# An antibody Fv against a barstar domain-containing protein

The starting design was an antibody Fv modelled on an acidic, tryptophan-rich surface of a barstar (barnase inhibitor) domain-containing protein. However plausible they seem, all structures and binding effects described here were computed, not measured.

Target: MKNKIHYILKQNIDEILSSEDFVILFDGKKIRNKNELFSFLEETMDLPDSDNWSSLIDWLTDLSWLKADKYAFVFDNYNSFLADDFVSKELFLEILKEDVLPWWENDAKKYVVGGVAKSFQVYIIKND

Starting design: VH: QVQLVQSGAEVKKPGSSVKVSCKASGYTFRHYEISWVRQAPGQGLEYLGIIDILDFDTNYNEKFKGRVTITADKSTSTAYMELSSLRSEDTAVYYCAREGGRNRRRPDFTDVWGQGTMVTVSS VL: DVVMTQSPLSLPVTLGQPASISCRSSQSLVRKRGYIYLYWFQQRPGQSPRRLIYEASNLDSGVPDRFSGSGSGTDFTLKISRVEAEDVGVYYCMQSISSPRTFGQGTKLEIK

Predicted complex (target, then binder):
């Protein structure tokens, strides 16, 4: 299965997720800028740090301290997400799409001795 | 293949400015920060500052704040450091460095340093 | 700024003998989950620095296993089990837990 960004209806999220998914729920109303995003990810994914984009990419392509093979980033209230920081909103989605999702789909198992693929999905809940 | 190539040596008068370039190749430029470190003759290493290539966010050593400016150009994969109001004590070799990562499983985790640029400030 | 203090500053060593370099920080370099923001660098004569050890104790790729790092909190040690001629140079500890990143003064390792 390909790792990708999905646009879904809210009522469909429960049938898409399984009990094996490590789920991170982003409430867009609560995450307004880069610092709040970094604090949120550090707290919810137990990151060792999250001081800059380079560090975040390092950790999201590692995940070895978490004992899950399936990950789901779920965005609710997406229009409000990083609404005060559009540059960071674009960068975060670019990192997920271009760096994190392909790494876990193909690159970890292809280029790393003992590397394994992981399911890593992004769900953006559609709102009116 | 991974390398940082810096601009050549400079001789400057006190009160002037210097701008050193650092061209990166062989890796994904936006994935890593570029830091600038200097070394006066016979002395130790001293950080000047760092730039996150993704959003150009910078963090400067307070000692040099107001005199140092670090920039980058994604399209040419080049970082720059400019130091103004030069003094004789700014005579040093200036290095750019790509910071090493922590995920040893990624191909780009080791640090990479430029060859250094000697800047001599003399009257 | 976090102050990094190295000892000794000059370290003459006989070939084949062990060497030990101490680094002490003015504050803890450990964050939650036990991650340690202490790094060791080597600068051979006439060369740029290179990282030898990350997170206090992990060897970078291509670093000989005669090098080892240890410590936590504020006290850290770099050891060379048997010094070789190519080990001549200056060794720096560095912290990245707080801005700005800071180096120790350096330890010059010389043969004899």
């Amino acid at each position: 299965m390909k790792n990708k960004i999905h646009y879904i209806l809210k009522q469909n999220i429960d049938e898409i997720l399984s009990s094996e998914d490590f789920v991170i729920l982003f409430d867009g109303k609560k995450i307004r800028n880069k610092n709040e995003l970094f604090s949120f990810l550090e707290e919810t994914m137990d990151l060792p740090d999250s001081d800059n984009w380079s560090s975040l990419i390092d950790w999201l392509t590692d995940l070895s301290w978490l004992k899950a093979d399936k990950y789901a980033f779920v965005f609710d209230n997406y229009n409000s997400f990083l609404a005060d920081d559009f540059v960071s909103k674009e960068l975060f989605l670019e990192i997920l799409k271009e760096d994190v999702l392909p790494w876990w789909e193909n690159d970890a198992k292809k280029y790393v001795v003992g590397g394994v693929a992981k399911s890593f999905q992004v769900y953006i809940i559609k709102n009116d | 293949q991974v390398q940082l190539v810096q601009s050549g040596a400079e001789v400057k008068k006190p009160g002037s400015s210097v701008k050193v370039s650092c061209k990166a190749s062989g890796y994904t430029f936006r994935h890593y920060e570029i830091s600038w470190v200097r070394q006066a003759p016979g002395q130790g290493l001293e950080y000047l500052g760092i730039i996150d290539i993704l959003d150009f966010d910078t963090n400067y050593n307070e000692k040099f704040k107001g005199r140092v400016t670090i920039t980058a150009d994604k399209s040419t994969s080049t970082a720059y450091m400019e130091l103004s109001s030069l003094r004789s004590e700014d005579t040093a070799v200036y290095y750019c460095a790509r910071e090493g990562g922590r995920n040893r499983r990624r191909p780009d985790f080791t640090d990479v340093w430029g060859q250094g640029t000697m800047v001599t400030v003399s009257s | 700024d976090v102050v990094m203090t190295q000892s000794p500053l000059s370290l003459p060593v006989t070939l084949g003998q062990p060497a030990s370099i101490s680094c002490r920080s003015s504050q803890s370099l450990v964050r939650k989950r036990g991650y340690i923001y202490l790094y060791w660098f080597q600068q051979r004569p006439g060369q740029s620095p290179r990282r030898l050890i990350y997170e206090a104790s992990n060897l970078d790729s291509g670093v000989p296993d005669r090098f080892s790092g240890s410590g936590s909190g504020t006290d850290f040690t770099l050891k060379i089990s048997r010094v070789e001629a190519e080990d001549v140079g200056v060794y720096y500890c560095m912290q990245s837990i707080s801005s700005p990143r800071t180096f120790g003064q350096g330890t010059k390792l010389e043969i004899k």

Numbering is sequential along each chain. Binder residues are labelled heavy or light, and all others belong to the target.

CDR-H3 set heavy Arg102 and Arg106 against target Asp49 and Asp58, respectively. In CDR-H2, heavy Leu54 lay on target Trp53, Leu91 and Ile95, while heavy Asp55 and Asp57 paired with target Lys34. CDR-H1 reached Asn52, Ser54, Glu94 and Asp99, and the basic residues of CDR-L1 met Glu42, Asp46 and Asp51. Each variant was built on and compared with the template, the best design up to that point.

## The heavy-chain loops

Heavy L54F/D55E was computed to be unfavorable. The phenylalanine kept the leucine's partners and added target Ile57, and the glutamate still engaged Lys34 and Trp53. Nearby, heavy Asp52 shifted its packing from target Trp53 to Asn52. The larger side chains may have fitted less well, but the contacts gave no clear explanation.

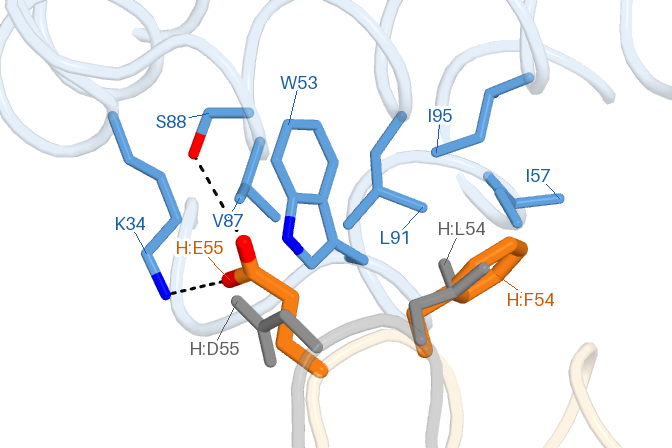
Heavy L54F/D55E near target Lys34, Trp53, Ile57 and Leu91, with old side chains gray, new ones orange and target residues blue. These views use one predicted model apiece and draw its polar contacts as dashes; the discussion ignores those that don't recur across predictions.

Heavy H31Y/N103R came out neutral in the computation and was not retained. The tyrosine preserved the hydrogen bond to target Asp99, although the backbone bond to Ser54 disappeared. The arginine traded a bond to the Thr61 backbone for a salt bridge with Asp62 and contact with Trp59. Gains and losses may have cancelled.

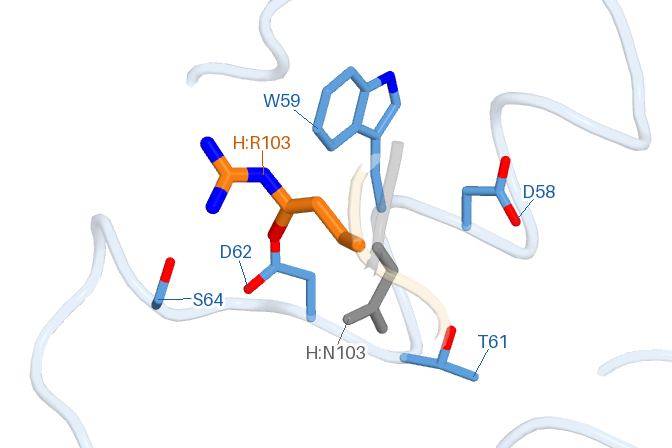
Heavy N103R beside target Trp59, Thr61 and Asp62.

For heavy R102W, the computed effect was also neutral, and the template stayed. Tryptophan gave up the salt bridge to target Asp49, kept the backbone bond to Asp58 and rested against both Asp58 and Trp59. Its broad ring perhaps compensated for the missing charge.

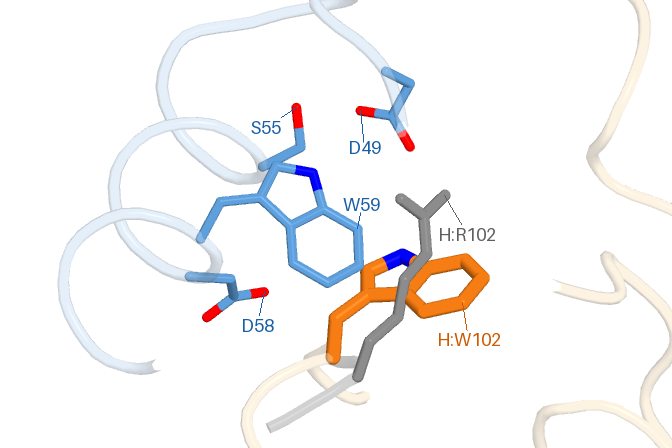
Heavy R102W among target Asp49, Asp58 and Trp59.

## CDR-L1 and the edge of CDR-H2

Combining heavy D57P with light Y35G was computed to be unfavorable. The aspartate had paired with target Lys34, and the tyrosine had covered Pro48 and Trp59. The variant could not be placed reliably, so its contacts were unknown. Losing the charge, losing the ring or altering loop flexibility could each have contributed.

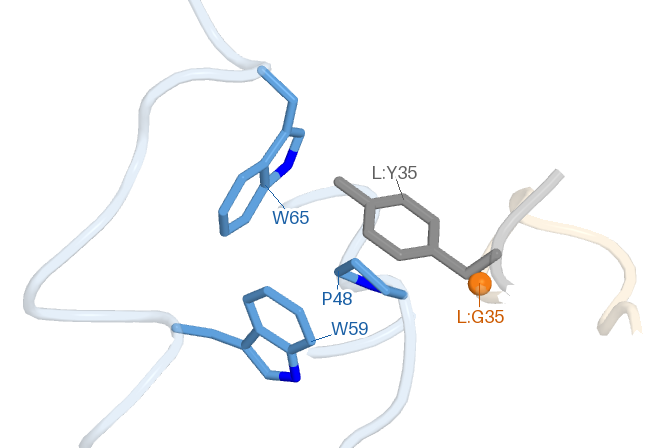
Light Y35G with target Pro48, Trp59 and Trp65.

Light R33D gave an unfavorable computed result. Arginine had formed a salt bridge with target Asp46 and leaned on Trp65, whereas aspartate touched only Pro48. Light Lys32 also lost its bridge to target Glu42. A negative charge probably suited this acidic patch poorly.

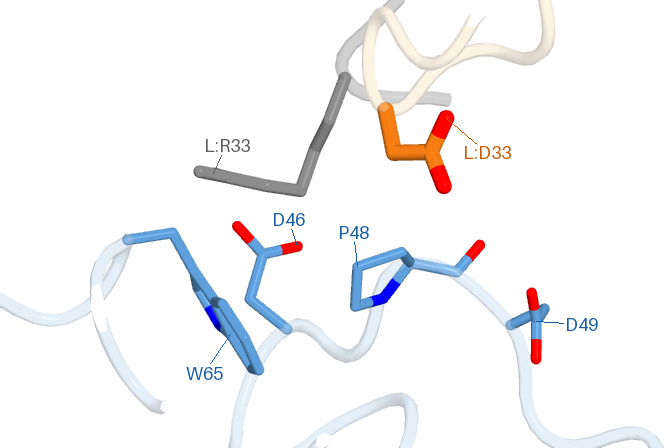
Light R33D near target Asp46, Pro48 and Trp65.

## The target surface from Asp49 to Thr61

Heavy R102K/R106K was computed to be strongly favorable and became the template. Both lysines preserved the arginines' salt bridges. Heavy Lys102 added a hydrogen bond to target Ser55 and packing against Ser55 and Asp58, while heavy Lys106 added a hydrogen bond and packing with target Thr61. Compact ammonium groups may have reached these hydroxyls more easily than broad guanidinium groups, although neither edit was tested alone.

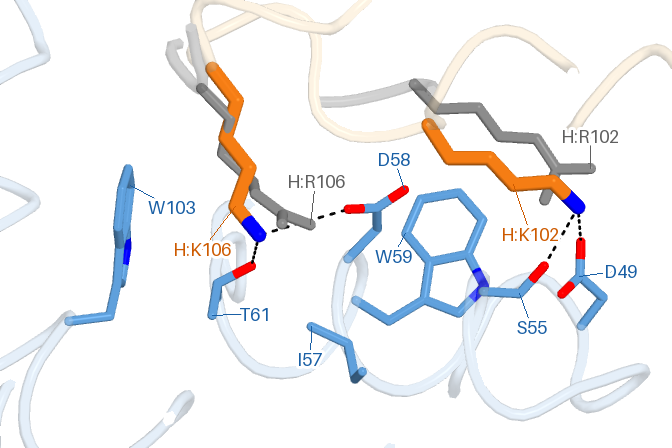
Heavy R102K/R106K with target Asp49, Ser55, Asp58 and Thr61.

The shortening edit heavy E33D was computed to be favorable and was carried forward. Aspartate kept the hydrogen bond to target Asn52 and added one to Ser54. Elsewhere, heavy Lys102 gained a salt bridge with target Asp51, while heavy Leu54 lost touch with target Ile95. The shorter acid apparently allowed a better polar network.

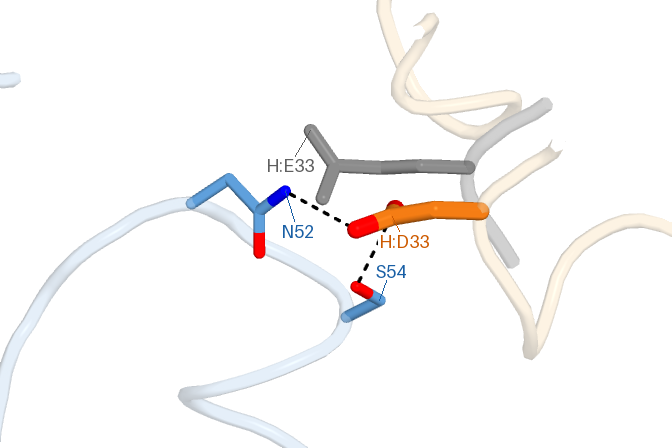
Heavy E33D beside target Asn52 and Ser54.

## The patches around Trp53 and Pro48

With heavy D55L, the computed effect was strongly unfavorable. Aspartate had both paired with target Lys34 and hydrogen-bonded to Trp53, and a leucine side chain can do neither. That loss was the likely cause, although the variant yielded no dependable model of the complex.

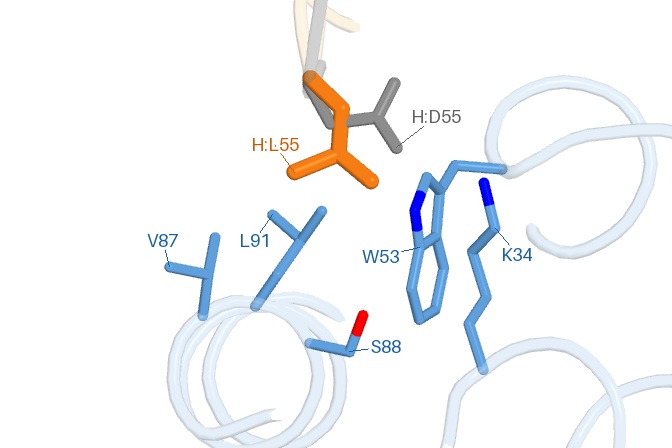
Heavy D55L near target Lys34, Trp53 and Leu91.

Heavy Y32H together with light R33H was computed to be favorable, and both edits entered the template. Heavy Tyr32 had made no stable target contact, and its replacement only grazed target Ser54. Light His33 kept the arginine's packing on target Asp46, Pro48 and Trp65 and its bond to the Asp46 backbone, while a hydrogen bond replaced the salt bridge. These small changes neither explained the gain nor showed which edit supplied it.

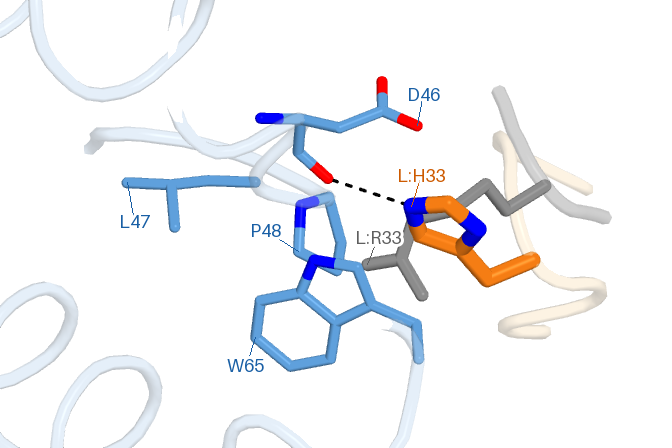
Light R33H with target Asp46, Pro48 and Trp65.

Light Y35N/Y37E was computed to be unfavorable. Light Tyr35 had lain on target Pro48 and Trp59 and bonded to Asp62, but asparagine merely brushed Pro48. Light Tyr37 had hydrogen-bonded to target Asp49, where glutamate now brought a like charge close. Lost packing and repulsion were both plausible costs.

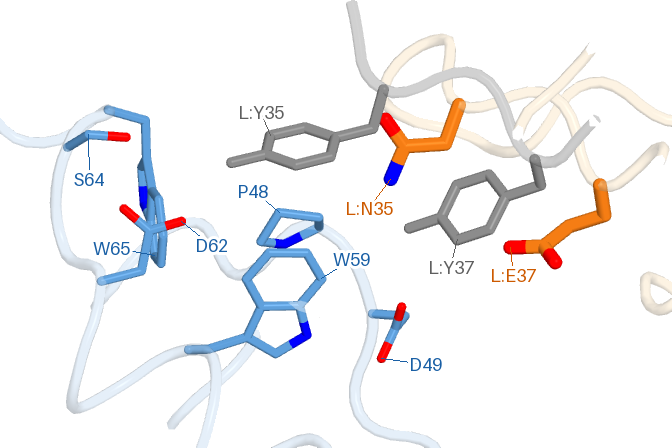
Light Y35N/Y37E near target Pro48, Asp49, Trp59 and Asp62.

## CDR-H3 and the surrounding loops

Heavy R105H was neutral by computation and was not kept. Both side chains rested on target Val112, suggesting that this contact did not depend on arginine's charge.

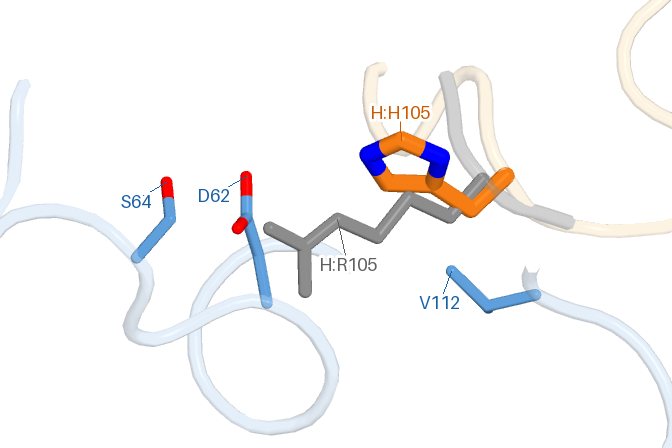
Heavy R105H with target Asp62, Ser64 and Val112.

The variant pairing heavy K102Y with light R31F was computed to be unfavorable. Lysine had bridged target Asp49 and Asp51 and bonded to Ser55. Tyrosine lay against Ser54 and Ile57 instead, and CDR-H1 lost its bonds to Asp99. Light Phe31 settled on target Pro48, which the arginine had only skimmed. Loss of the lysine's network seemed the likelier cause, but the edits were not separated.

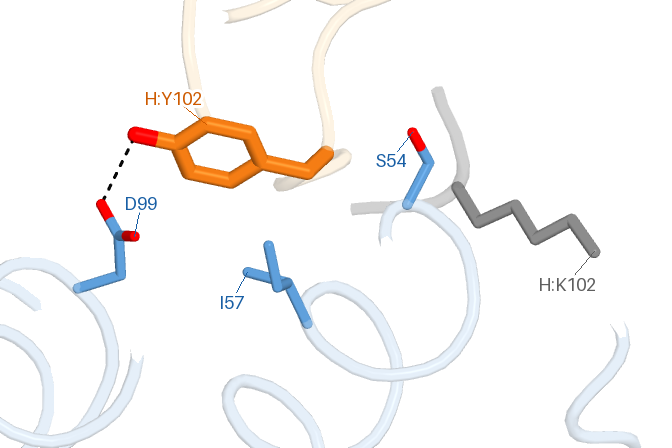
Heavy K102Y near target Ser54, Ile57 and Asp99, with the old binder superimposed on the new pose.

A strongly unfavorable effect was computed for heavy L54E. Leucine had contacted target Trp53 and Leu91, whereas glutamate retained only Leu91, and heavy Asp52 lost its bond to the backbone of target Ser54. Placing a carboxylate on this nonpolar patch probably stripped it of water without offering a partner.

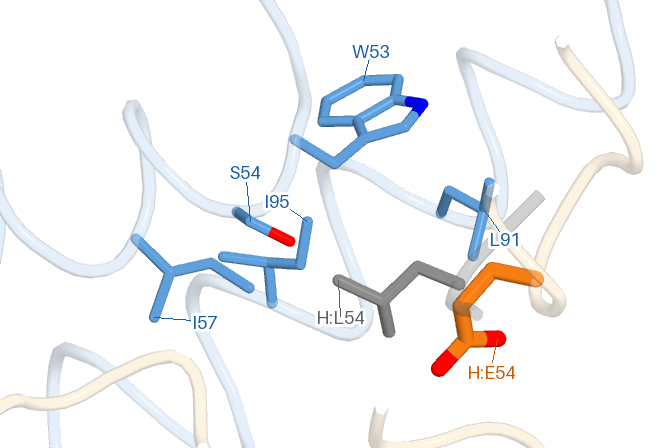
Heavy L54E among target Trp53, Ser54, Leu91 and Ile95.

Heavy K102P/K106S was computed to be unfavorable. Proline kept a backbone bond to target Asp58 and touched Ile57, while serine made no lasting contact. The lysines' salt bridges to Asp49, Asp51 and Asp58 vanished along with their bonds to Ser55 and Thr61, which plausibly accounted for the result.

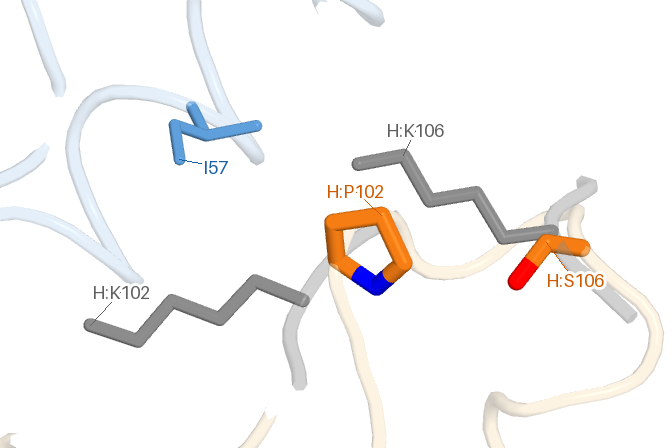
Heavy K102P/K106S near target Ile57, with the old binder superimposed on the new pose.

For heavy P107L with light K32H, the computed outcome was unfavorable. Leucine met target Tyr111 as proline had. Histidine kept the contacts with Pro48 and the Leu47 backbone but lacked the lysine's salt bridge to Asp46, and CDR-H3 lost some of its contact with Thr61. Either edit could have been responsible.

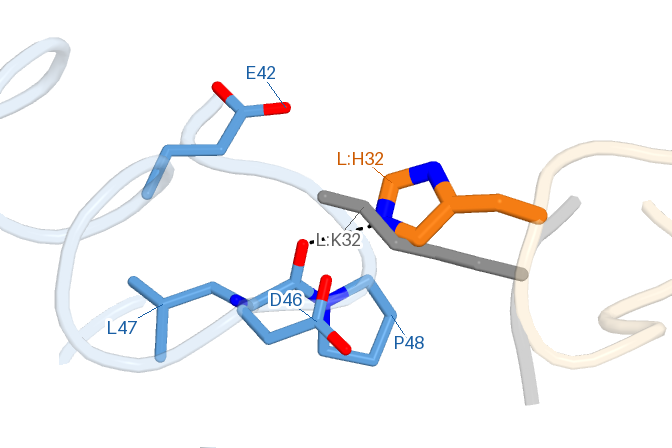
Light K32H beside target Asp46, Leu47 and Pro48.

## The whole interface

The best design carried heavy Y32H/E33D/R102K/R106K and light R33H. It was computed to be far more favorable than the start, and its interface was predicted with confidence.

Final design: VH: QVQLVQSGAEVKKPGSSVKVSCKASGYTFRHHDISWVRQAPGQGLEYLGIIDILDFDTNYNEKFKGRVTITADKSTSTAYMELSSLRSEDTAVYYCAREGGKNRRKPDFTDVWGQGTMVTVSS VL: DVVMTQSPLSLPVTLGQPASISCRSSQSLVRKHGYIYLYWFQQRPGQSPRRLIYEASNLDSGVPDRFSGSGSGTDFTLKISRVEAEDVGVYYCMQSISSPRTFGQGTKLEIK

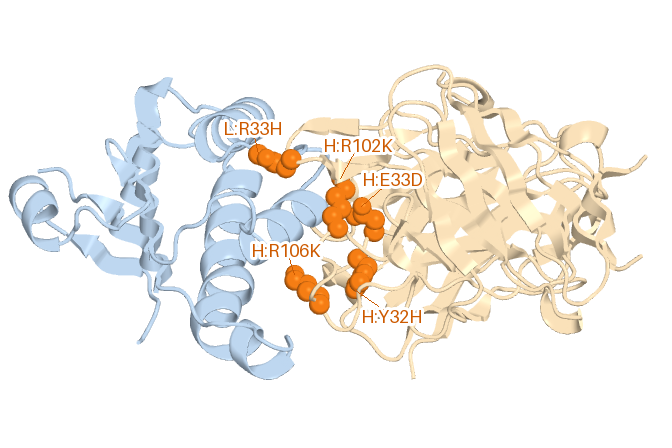
The final complex, with the target pale blue, the binder pale orange and side chains that differ from the start as orange spheres.

On the acidic surface formed by target Asp49, Asp51 and Asp58, the predictions favored a pair of lysines at heavy 102 and 106, which also reached target Ser55 and Thr61. Around target Trp53 they favored leucine at heavy 54 and aspartate at heavy 55, the latter paired with target Lys34. A short acid at heavy 33 suited target Asn52.

Evidence from combined edits supported aspartate at heavy 57, proline at heavy 107, lysine at light 32, tyrosines at light 35 and 37, and histidines at heavy 32 and light 33. Heavy 31, 103 and 105 tolerated the replacements tried.

The predictions argued most strongly against an acid at heavy 54 and a nonpolar side chain at heavy 55. They also disfavored variants that put acids at light 33 or 37, near the target's own carboxylates, or that gave up the CDR-H3 lysines or the ring at light 35.